Minibinder design against a dinitrogenase iron-molybdenum cofactor biosynthesis protein

Target, a bacterial dinitrogenase iron-molybdenum cofactor biosynthesis protein or one domain of it: MSIMKVAISVTKAGNDATLEMRFGRCPYFAVYDSDTQAYEWFENSGIKAASGAGTGASQALLDRGVEVVISGQFGPKAAQILNSAKVKMLLAPADLPLAETIAKWQAGNLKEYAIQRY

Starting minibinder, 94 residues: HEELRRLRAELSRLERRAETVEYQIYLLQKVIEAYEAILKEHRRKGNEKGVRAVEAILRVLRREHKRLVRKFTRLLSREDEVEDRIERVERALQ

Co-folded model of the target and the binder:
């Protein structure tokens, strides 16, 4: 089955958003639906959390049926959750425009996040 | 140092629970994969009754998978909370 929903950590809502480095504490997520080619933005409530920002953000994306997440970096607990749910994690540089990020993903030009082992 | 000992014990318990849930998710994924293979075979053979039966089973299994992932998320969130408290106590002792 083709990938239907891709989440991107972004600096703001809107088509002019750029990629945010931090997954768990980004201000917004953009969700791209590959079937409709439309974006949906939502505020990341994890940005306000005293702790567990990455775990909260992960669950919010899972609740939305996200299958791929693109961010500048992932924390270890967020990566564990997303991996356990079979969600692919991809890396993109900070400040990359949203449209370019999706274009790189579609071209297969984003590096996969490697889960760190101790 | 009694508070630190309590917090570290709590963190240890959370970590063990999280590992157990992670393994349960892994096992459930293997079961789901087996049923997905059966579904593919039924579709190839045109066995419409078999397709419907396996799809019903998969709906239940995928719902359970989501439940376990939520549980895992809650446990990892609790780990973060306890880790933050440990850090605060450790800094206060410097």
């Amino acid at each position: 089955m083709s990938i239907m929903k891709v989440a991107i950590s972004v600096t703001k809502a809107g088509n002019d958003a750029t990629l945010e480095m931090r997954f768990g504490r980004c201000p917004y997520f953009a969700v791209y639906d590959s079937d409709t080619q439309a974006y949906e933005w939502f505020e990341n409530s994890g940005i306000k959390a005293a702790s567990g920002a990455g775990t909260g953000a992960s669950q919010a994306l899972l609740d939305r049926g996200v299958e791929v997440v693109i961010s500048g970096q992932f924390g270890p607990k967020a990566a564990q959750i997303l991996n356990s749910a079979k969600v692919k994690m991809l890396l993109a540089p900070a400040d990359l425009p949203l449209a370019e990020t999706i274009a790189k993903w579609q071209a297969g030009n984003l590096k996969e996040y490697a889960i760190q082992r101790y | 140092h009694e508070e630190l000992r309590r917090l570290r014990a709590e963190l240890s318990r959370l970590e063990r629970r999280a590992e157990t849930v992670e393994y349960q998710i892994y096992l459930l994924q293997k079961v789901i994969e087996a049923y997905e293979a059966i579904l593919k075979e039924h579709r190839r053979k045109g066995n419409e009754k078999g397709v419907r039966a396996v799809e019903a089973i998969l709906r239940v299994l995928r719902r359970e998978h989501k439940r376990l992932v939520r549980k895992f998320t809650r446990l990892l969130s609790r780990e973060d909370e306890v880790e933050d408290r440990i850090e605060r106590v450790e800094r206060a002792l410097q």

The starting design bound the modelled target mainly through its second helix. Binder Val69, Phe72, Thr73 and Leu76 covered a helical surface that included target Thr55, Gln59, Gln80, Ile81, Ser84 and Ala85. At one end, binder Glu79, Asp80 and Glu83 formed salt bridges with target Lys77, and at the other, binder Arg70 paired with target Asp63. From the first helix, Ile25 reached target Ser84, while Gln29 and Glu33 met target Lys86.

All structures and effects on binding here were computational judgments, not measurements. Each candidate was made from the baseline, the best design up to that point, and compared with it. Mutations always refer to the binder.

1. The combination of p.Arg70Gln, p.Ser77Pro, p.Glu79Ala and p.Glu81Leu underperformed badly in silico. No reliable bound structure emerged. In the baseline, binder Arg70 and Glu79 had formed salt bridges with target Asp63 and Lys77, binder Ser77 had hydrogen-bonded to target Thr55, and binder Glu81 had only grazed target Ser51. Removing those charges and putting a proline inside the main binding helix could each have done harm.

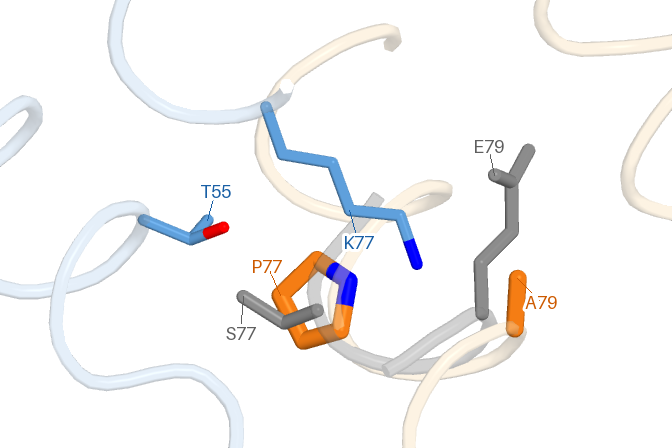
Binder p.Ser77Pro and p.Glu79Ala beside target Thr55 and Lys77, with old side chains in gray, new ones in orange and target residues in blue. Throughout, dashed lines are the polar contacts of just the one model drawn; a bond that most other predictions lack is treated as absent in the text.

2. With p.Gln29Phe, p.Leu76Met, p.Ser77Thr and p.Asp80Asn, predicted affinity was lower. Binder Phe29 still lay against target Lys86, Thr77 kept the hydrogen bond to target Thr55, and Met76 added contact with target Gln80. Binder Asp84 also gained a hydrogen bond to target Ser51. However, neutral Asn80 offered target Lys77 a hydrogen bond in place of a salt bridge, one plausible cost among the four changes.

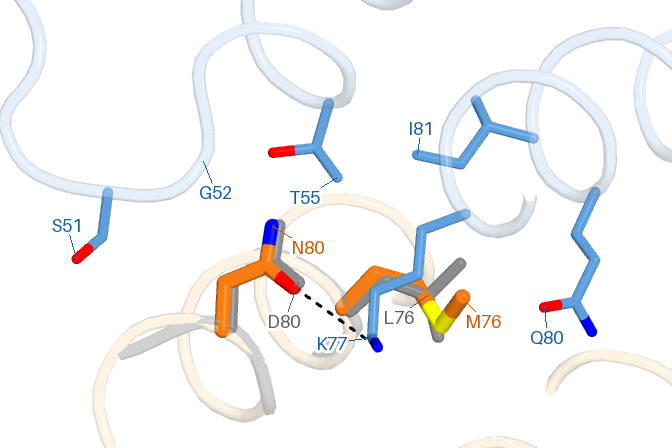
Binder p.Asp80Asn and p.Leu76Met, shown with target Ser51, Gly52, Thr55, Lys77, Gln80 and Ile81.

3. On its own, p.Val69Ala produced a large predicted loss. Alanine still touched target Ala85, but farther along the helix binder Thr73 lost its packing on target Thr55 and its hydrogen bond to target Gln59, and binder Ser77 lost its bond to target Thr55. New contacts, from binder His65 to target Lys86 and binder Asp80 to target Thr55, did not compensate. Valine's branched bulk probably helped seat the whole helix.

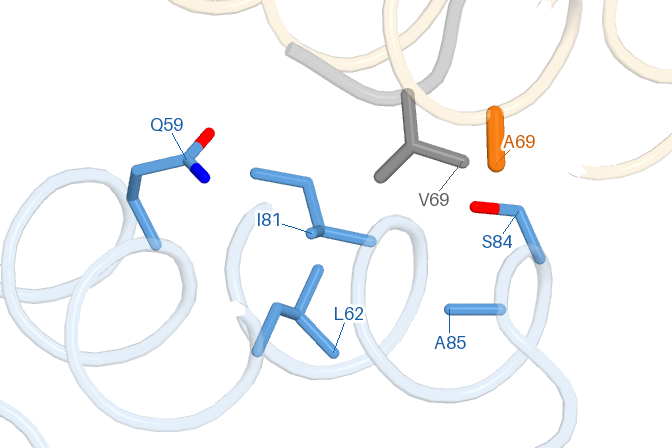
Binder p.Val69Ala amid target Gln59, Leu62, Ile81, Ser84 and Ala85.

4. The single mutation p.Leu76Met was strongly disfavored by the calculation. Methionine kept leucine's contacts with target Lys77 and Ile81 and extended to target Gln80, while binder Thr73 stopped packing against target Gln59. The longer, more flexible chain may have fitted less snugly. Candidate 2 had carried the same mutation with a milder loss, so its cost seemed to depend on the surrounding residues.

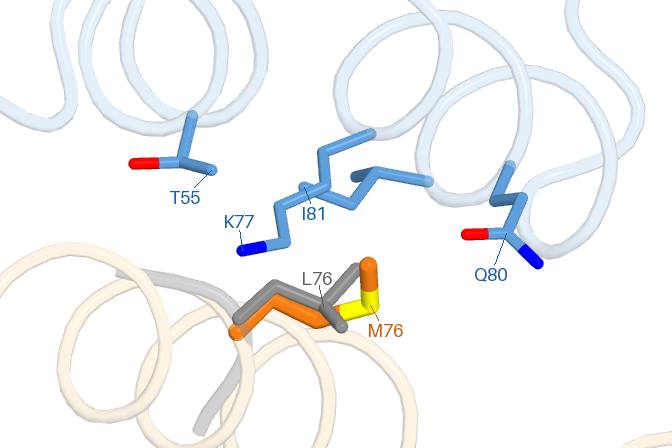
Binder p.Leu76Met with target Thr55, Lys77, Gln80 and Ile81.

5. Pairing p.Leu76Ala with p.Glu83Val gave a much lower predicted affinity. The complex could not be modelled with confidence. Alanine was probably too short to cover target Lys77 and Ile81 as leucine had, and valine could not replace the salt bridge from binder Glu83 to target Lys77. The two effects could not be separated.

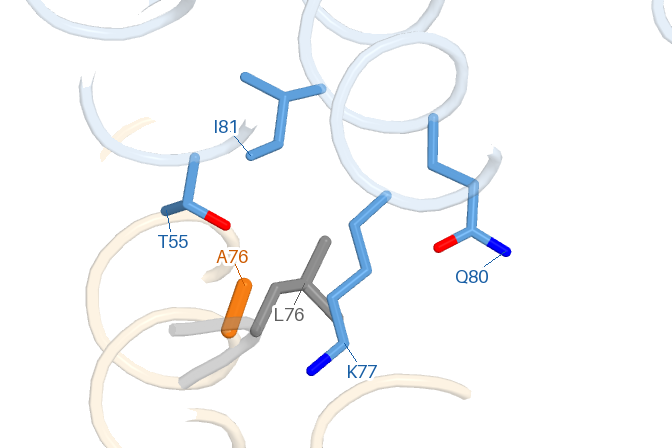
Binder p.Leu76Ala with target Thr55, Lys77, Gln80 and Ile81.

6. In the first helix, p.Ile25Tyr and p.Gln29Glu together brought a large predicted loss. Binder Ile25 and Gln29 had rested on target Ser84 and Lys86 respectively, but the candidate had no dependable placement. Glutamate might have been expected to suit the nearby lysine, and tyrosine might have crowded the serine, though neither idea could be checked.

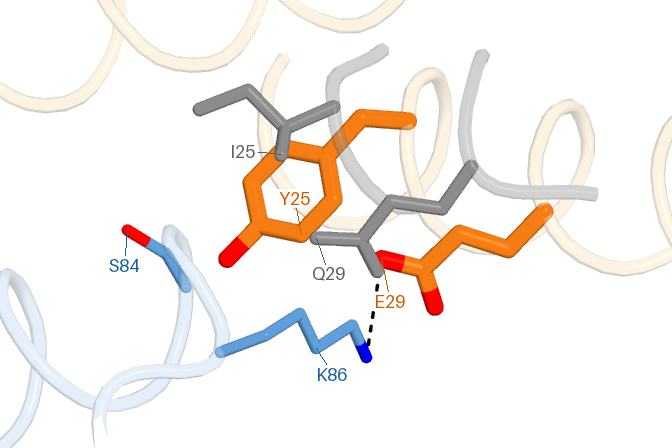
Binder p.Ile25Tyr and p.Gln29Glu near target Ser84 and Lys86.

7. The candidate carrying p.Gln29Arg, p.Phe72His, p.Ser77Met and p.Glu83Phe was heavily disfavored by the calculation. Its binding mode was uncertain. Arginine put a positive charge near target Lys86, and histidine made the position facing target Gln80, Ile81 and Ser84 more polar. The other two mutations removed the hydroxyl that had bonded to target Thr55 and an acid that had paired with target Lys77. Any of these could have contributed.

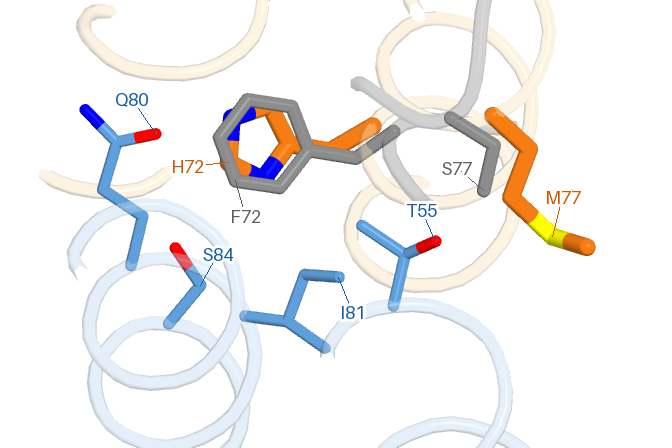
Binder p.Phe72His and p.Ser77Met with target Thr55, Gln80, Ile81 and Ser84.

8. Combining p.Thr73Ser and p.Glu83Ala lowered predicted affinity sharply. Binder Thr73 had packed against target Thr55, Gln59 and Ile81 and hydrogen-bonded to that glutamine. Serine retained only the Ile81 contact despite having a hydroxyl, which suggested that threonine's methyl group both filled space and oriented the bond. Binder Ala83 also gave up the salt bridge to target Lys77, so the loss may have had two sources.

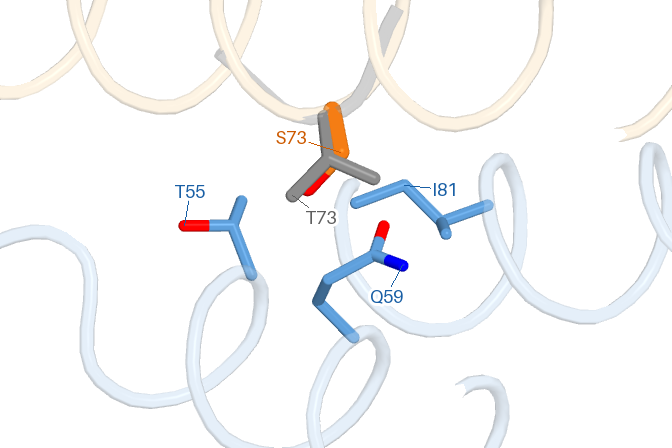
Binder p.Thr73Ser with target Thr55, Gln59 and Ile81.

9. Together, p.Glu22Thr, p.Ile25Tyr, p.Gln29Tyr and p.Glu83Gln underperformed by a wide margin in silico. The tyrosines kept the existing contacts with target Ser84 and Lys86 without finding new partners. Binder Thr22 lost glutamate's slight contact with target Gln80, and Gln83 no longer held target Lys77. Since glutamine is close to glutamate in size, that missing interaction probably reflected the missing charge.

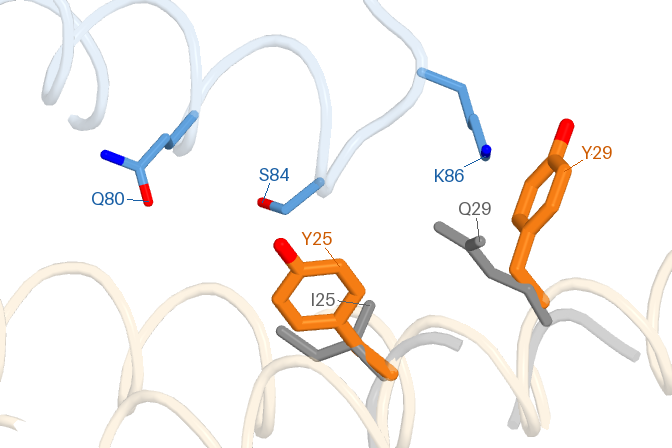
Binder p.Ile25Tyr and p.Gln29Tyr with target Gln80, Ser84 and Lys86.

10. After p.Asp84Leu, predicted affinity was essentially unchanged. Binder Asp84 had only brushed the target loop at Ala50 and Ser51, whereas leucine packed against Ala50. A small hydrophobic contact at this edge apparently added little, and the baseline was kept.

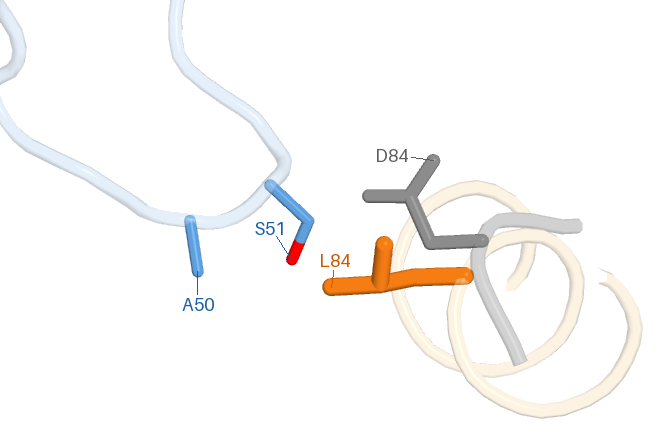
Binder p.Asp84Leu beside target Ala50 and Ser51.

11. The set p.Ile25Ser, p.His65Gln, p.Thr73Ser and p.Leu76Met led to a steep predicted loss. No trustworthy complex was obtained. The first two mutations altered binder residues near target Ser84, while the others changed the central packing around target Ile81. Met76 had been costly alone and Ser73 had shed contacts in candidate 8, making these the likelier causes.

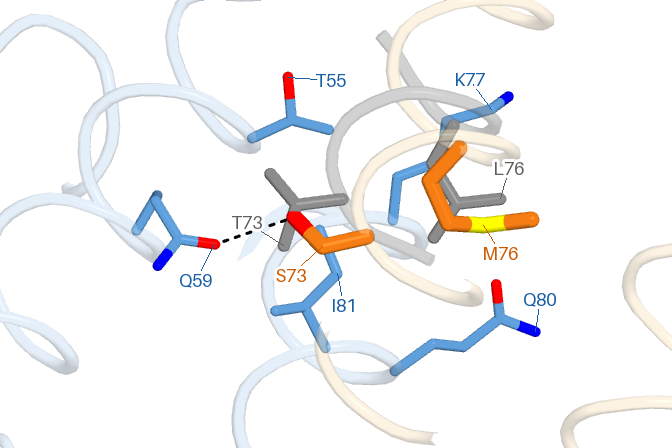
Binder p.Leu76Met and p.Thr73Ser with target Thr55, Gln59, Lys77, Gln80 and Ile81.

12. Introduced alone, p.Ile25Asp was strongly disfavored by the calculation. Aspartate scarcely reached target Ser84, where isoleucine had packed. Binder Val69 also lost its packing on target Ala85, as did binder Thr73 on target Gln59. A carboxylate, which is costly to shield from water, may have been poorly accommodated here and unsettled the neighboring helix.

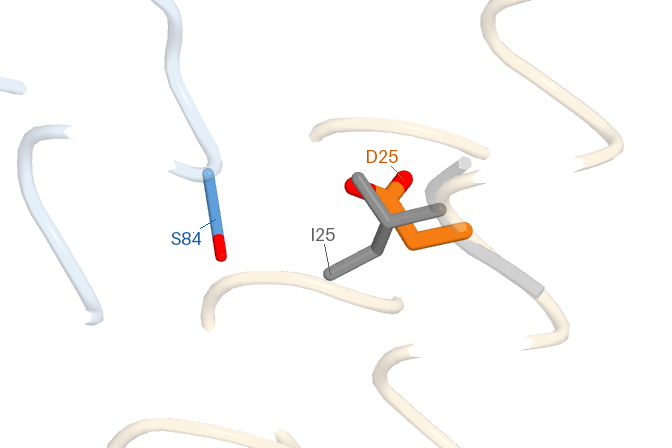
Binder p.Ile25Asp beside target Ser84.

13. The single mutation p.Phe72Leu outperformed the baseline in silico. Phenylalanine had packed against target Gln80, Ile81 and Ser84, which leucine touched only lightly. Elsewhere, binder Glu22 gained a hydrogen bond to target Gln80, binder Leu76 packed against the same residue, and binder Asp80 bonded to the backbone of target Gly52. A smaller side chain that was still hydrophobic may have let its neighbors settle closer. This candidate became the baseline.

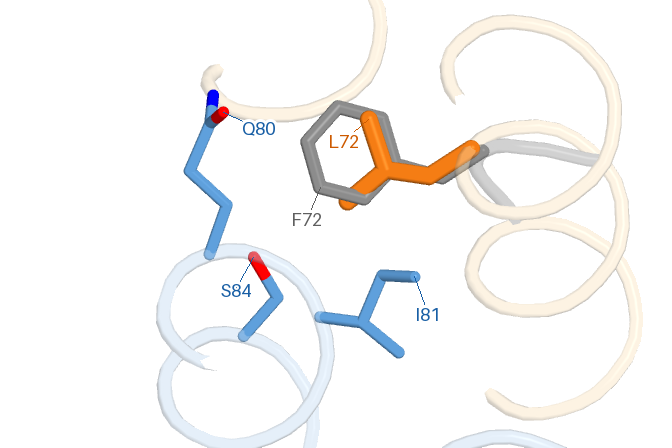
Binder p.Phe72Leu with target Gln80, Ile81 and Ser84.

14. Adding p.Gln29Asn, p.Glu79Asp, p.Asp80Gln and p.Asp84Tyr yielded a predicted gain. Binder Asn29 stayed against target Lys86 and added a hydrogen bond to the backbone of target Ser84. Binder Asp79 preserved the salt bridge to target Lys77, and Tyr84 only skimmed target Ala50 and Ser51. Binder Gln80 kept its packing but lost the salt bridge to target Lys77 and the bond to the target Gly52 backbone. Meanwhile, binder Glu22 came to rest on target Arg117 and Tyr118, and binder Tyr23 on that same tyrosine. This wider footprint may have outweighed the losses, though no single mutation could be credited. All four were carried forward.

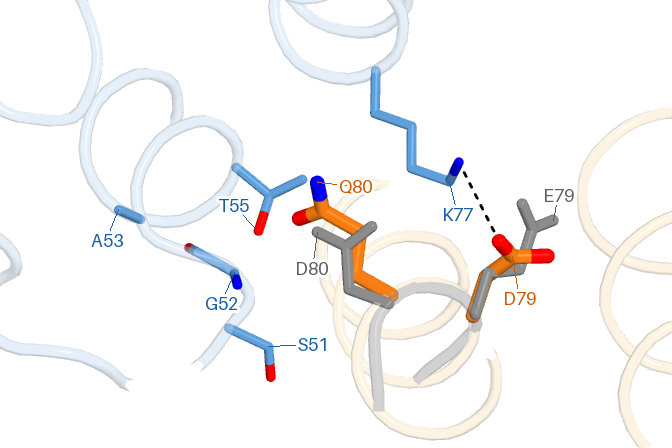
Binder p.Asp80Gln and p.Glu79Asp with target Ser51, Gly52, Ala53, Thr55 and Lys77.

15. With p.Ile25Ala and p.Gln80Asp, predicted affinity was higher. The return to aspartate restored the salt bridge to target Lys77 and the hydrogen bond to the target Gly52 backbone. Binder Ala25 made no lasting contact, but binder Val69 now packed on target Ser84, and binder His65 replaced Asn29 in bonding to its backbone. The salt bridge from binder Glu33 to target Lys86 disappeared. The restored acid was a plausible source of the gain, and the tolerance of alanine suggested that candidate 12 had suffered more from charge than from lost bulk. Both mutations entered the baseline.

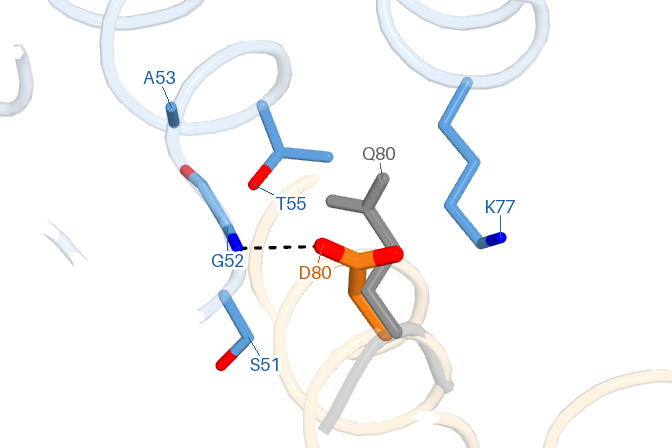
Binder p.Gln80Asp with target Ser51, Gly52, Ala53, Thr55 and Lys77.

16. The combination of p.Tyr26Ile, p.Val69Ala, p.Leu72Gln and p.Glu81Ser fell far below the baseline in predicted affinity. It could not be placed reliably on the target. In the baseline, binder Tyr26 had packed on target Tyr118, Val69 on target Ser84 and Ala85, and Leu72 on target Ile81, while binder Glu81 was peripheral. Ala69 had already been costly alone, and losing an aromatic ring and putting a polar amide against target Ile81 may have added to the harm.

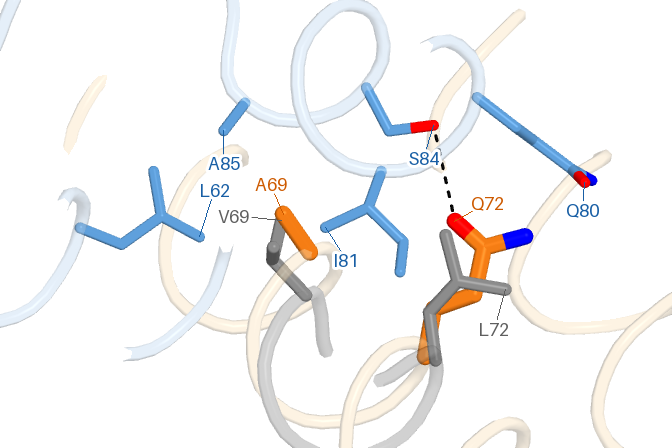
Binder p.Val69Ala and p.Leu72Gln with target Leu62, Gln80, Ile81, Ser84 and Ala85.

17. For p.Thr73Ile with p.Leu76Pro, the calculation indicated a large loss. No convincing bound arrangement was found. Isoleucine lacked the hydroxyl with which binder Thr73 had bonded to target Gln59. Proline removed leucine's packing on target Lys77, Gln80 and Ile81 and probably distorted the helix, so the effect of isoleucine itself remained unknown.

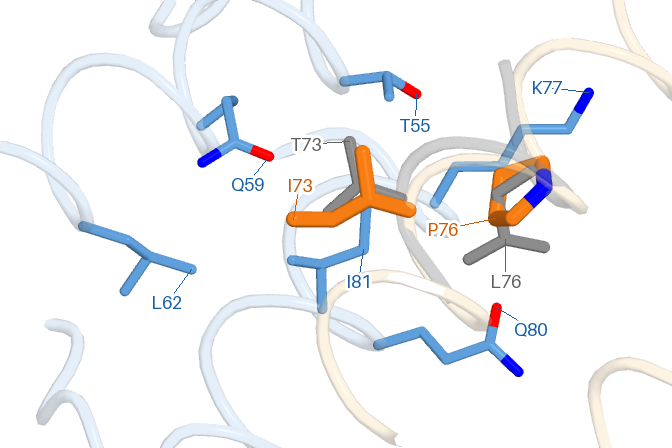
Binder p.Thr73Ile and p.Leu76Pro with target Thr55, Gln59, Leu62, Lys77, Gln80 and Ile81.

The best design was candidate 15, which far outperformed the start in silico and had a confidently modelled interface. Its net mutations were p.Ile25Ala, p.Gln29Asn, p.Phe72Leu, p.Glu79Asp and p.Asp84Tyr.

Final sequence: HEELRRLRAELSRLERRAETVEYQAYLLNKVIEAYEAILKEHRRKGNEKGVRAVEAILRVLRREHKRLVRKLTRLLSRDDEVEYRIERVERALQ

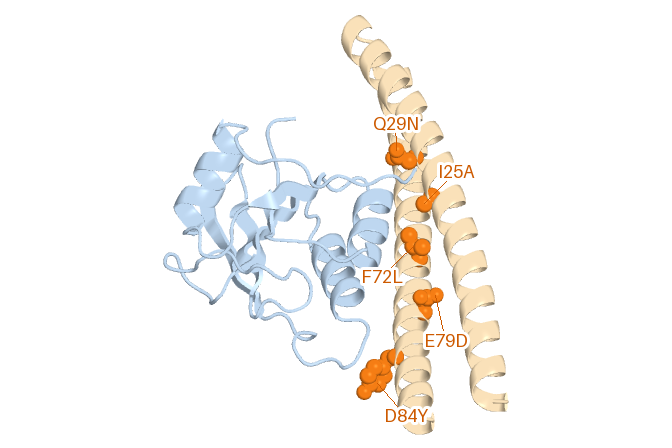
The whole final complex, with the target in pale blue, the binder in pale orange and side chains that differ from the start as orange spheres.

The predictions favored a binder helix with closely fitted, medium-sized side chains over target Ile81 and its neighbors: Val69, Leu72, Thr73 and Leu76. Single mutations supported valine over alanine at 69, leucine over phenylalanine at 72, and leucine over methionine at 76. Around this core, the preferred design used the hydroxyls of binder Thr73 and Ser77 to bond to target Gln59 and Thr55, and binder Arg70 to pair with target Asp63. Binder Asp79, Asp80 and Glu83 supplied negative charge around target Lys77, although these polar roles were tested only in combinations.

At the edges, the favored design placed binder Glu22 against target Gln80 and in a salt bridge with target Arg117, binder Tyr23 and Tyr26 on target Tyr118, and binder His65 at the target Ser84 backbone. Binder position 84 accepted varied side chains, and position 25 could be small and neutral. The calculations argued against aspartate at 25 and, less directly, against proline in the binding helix, polar replacements at 72, trimming Thr73 or Leu76, and removing Glu83.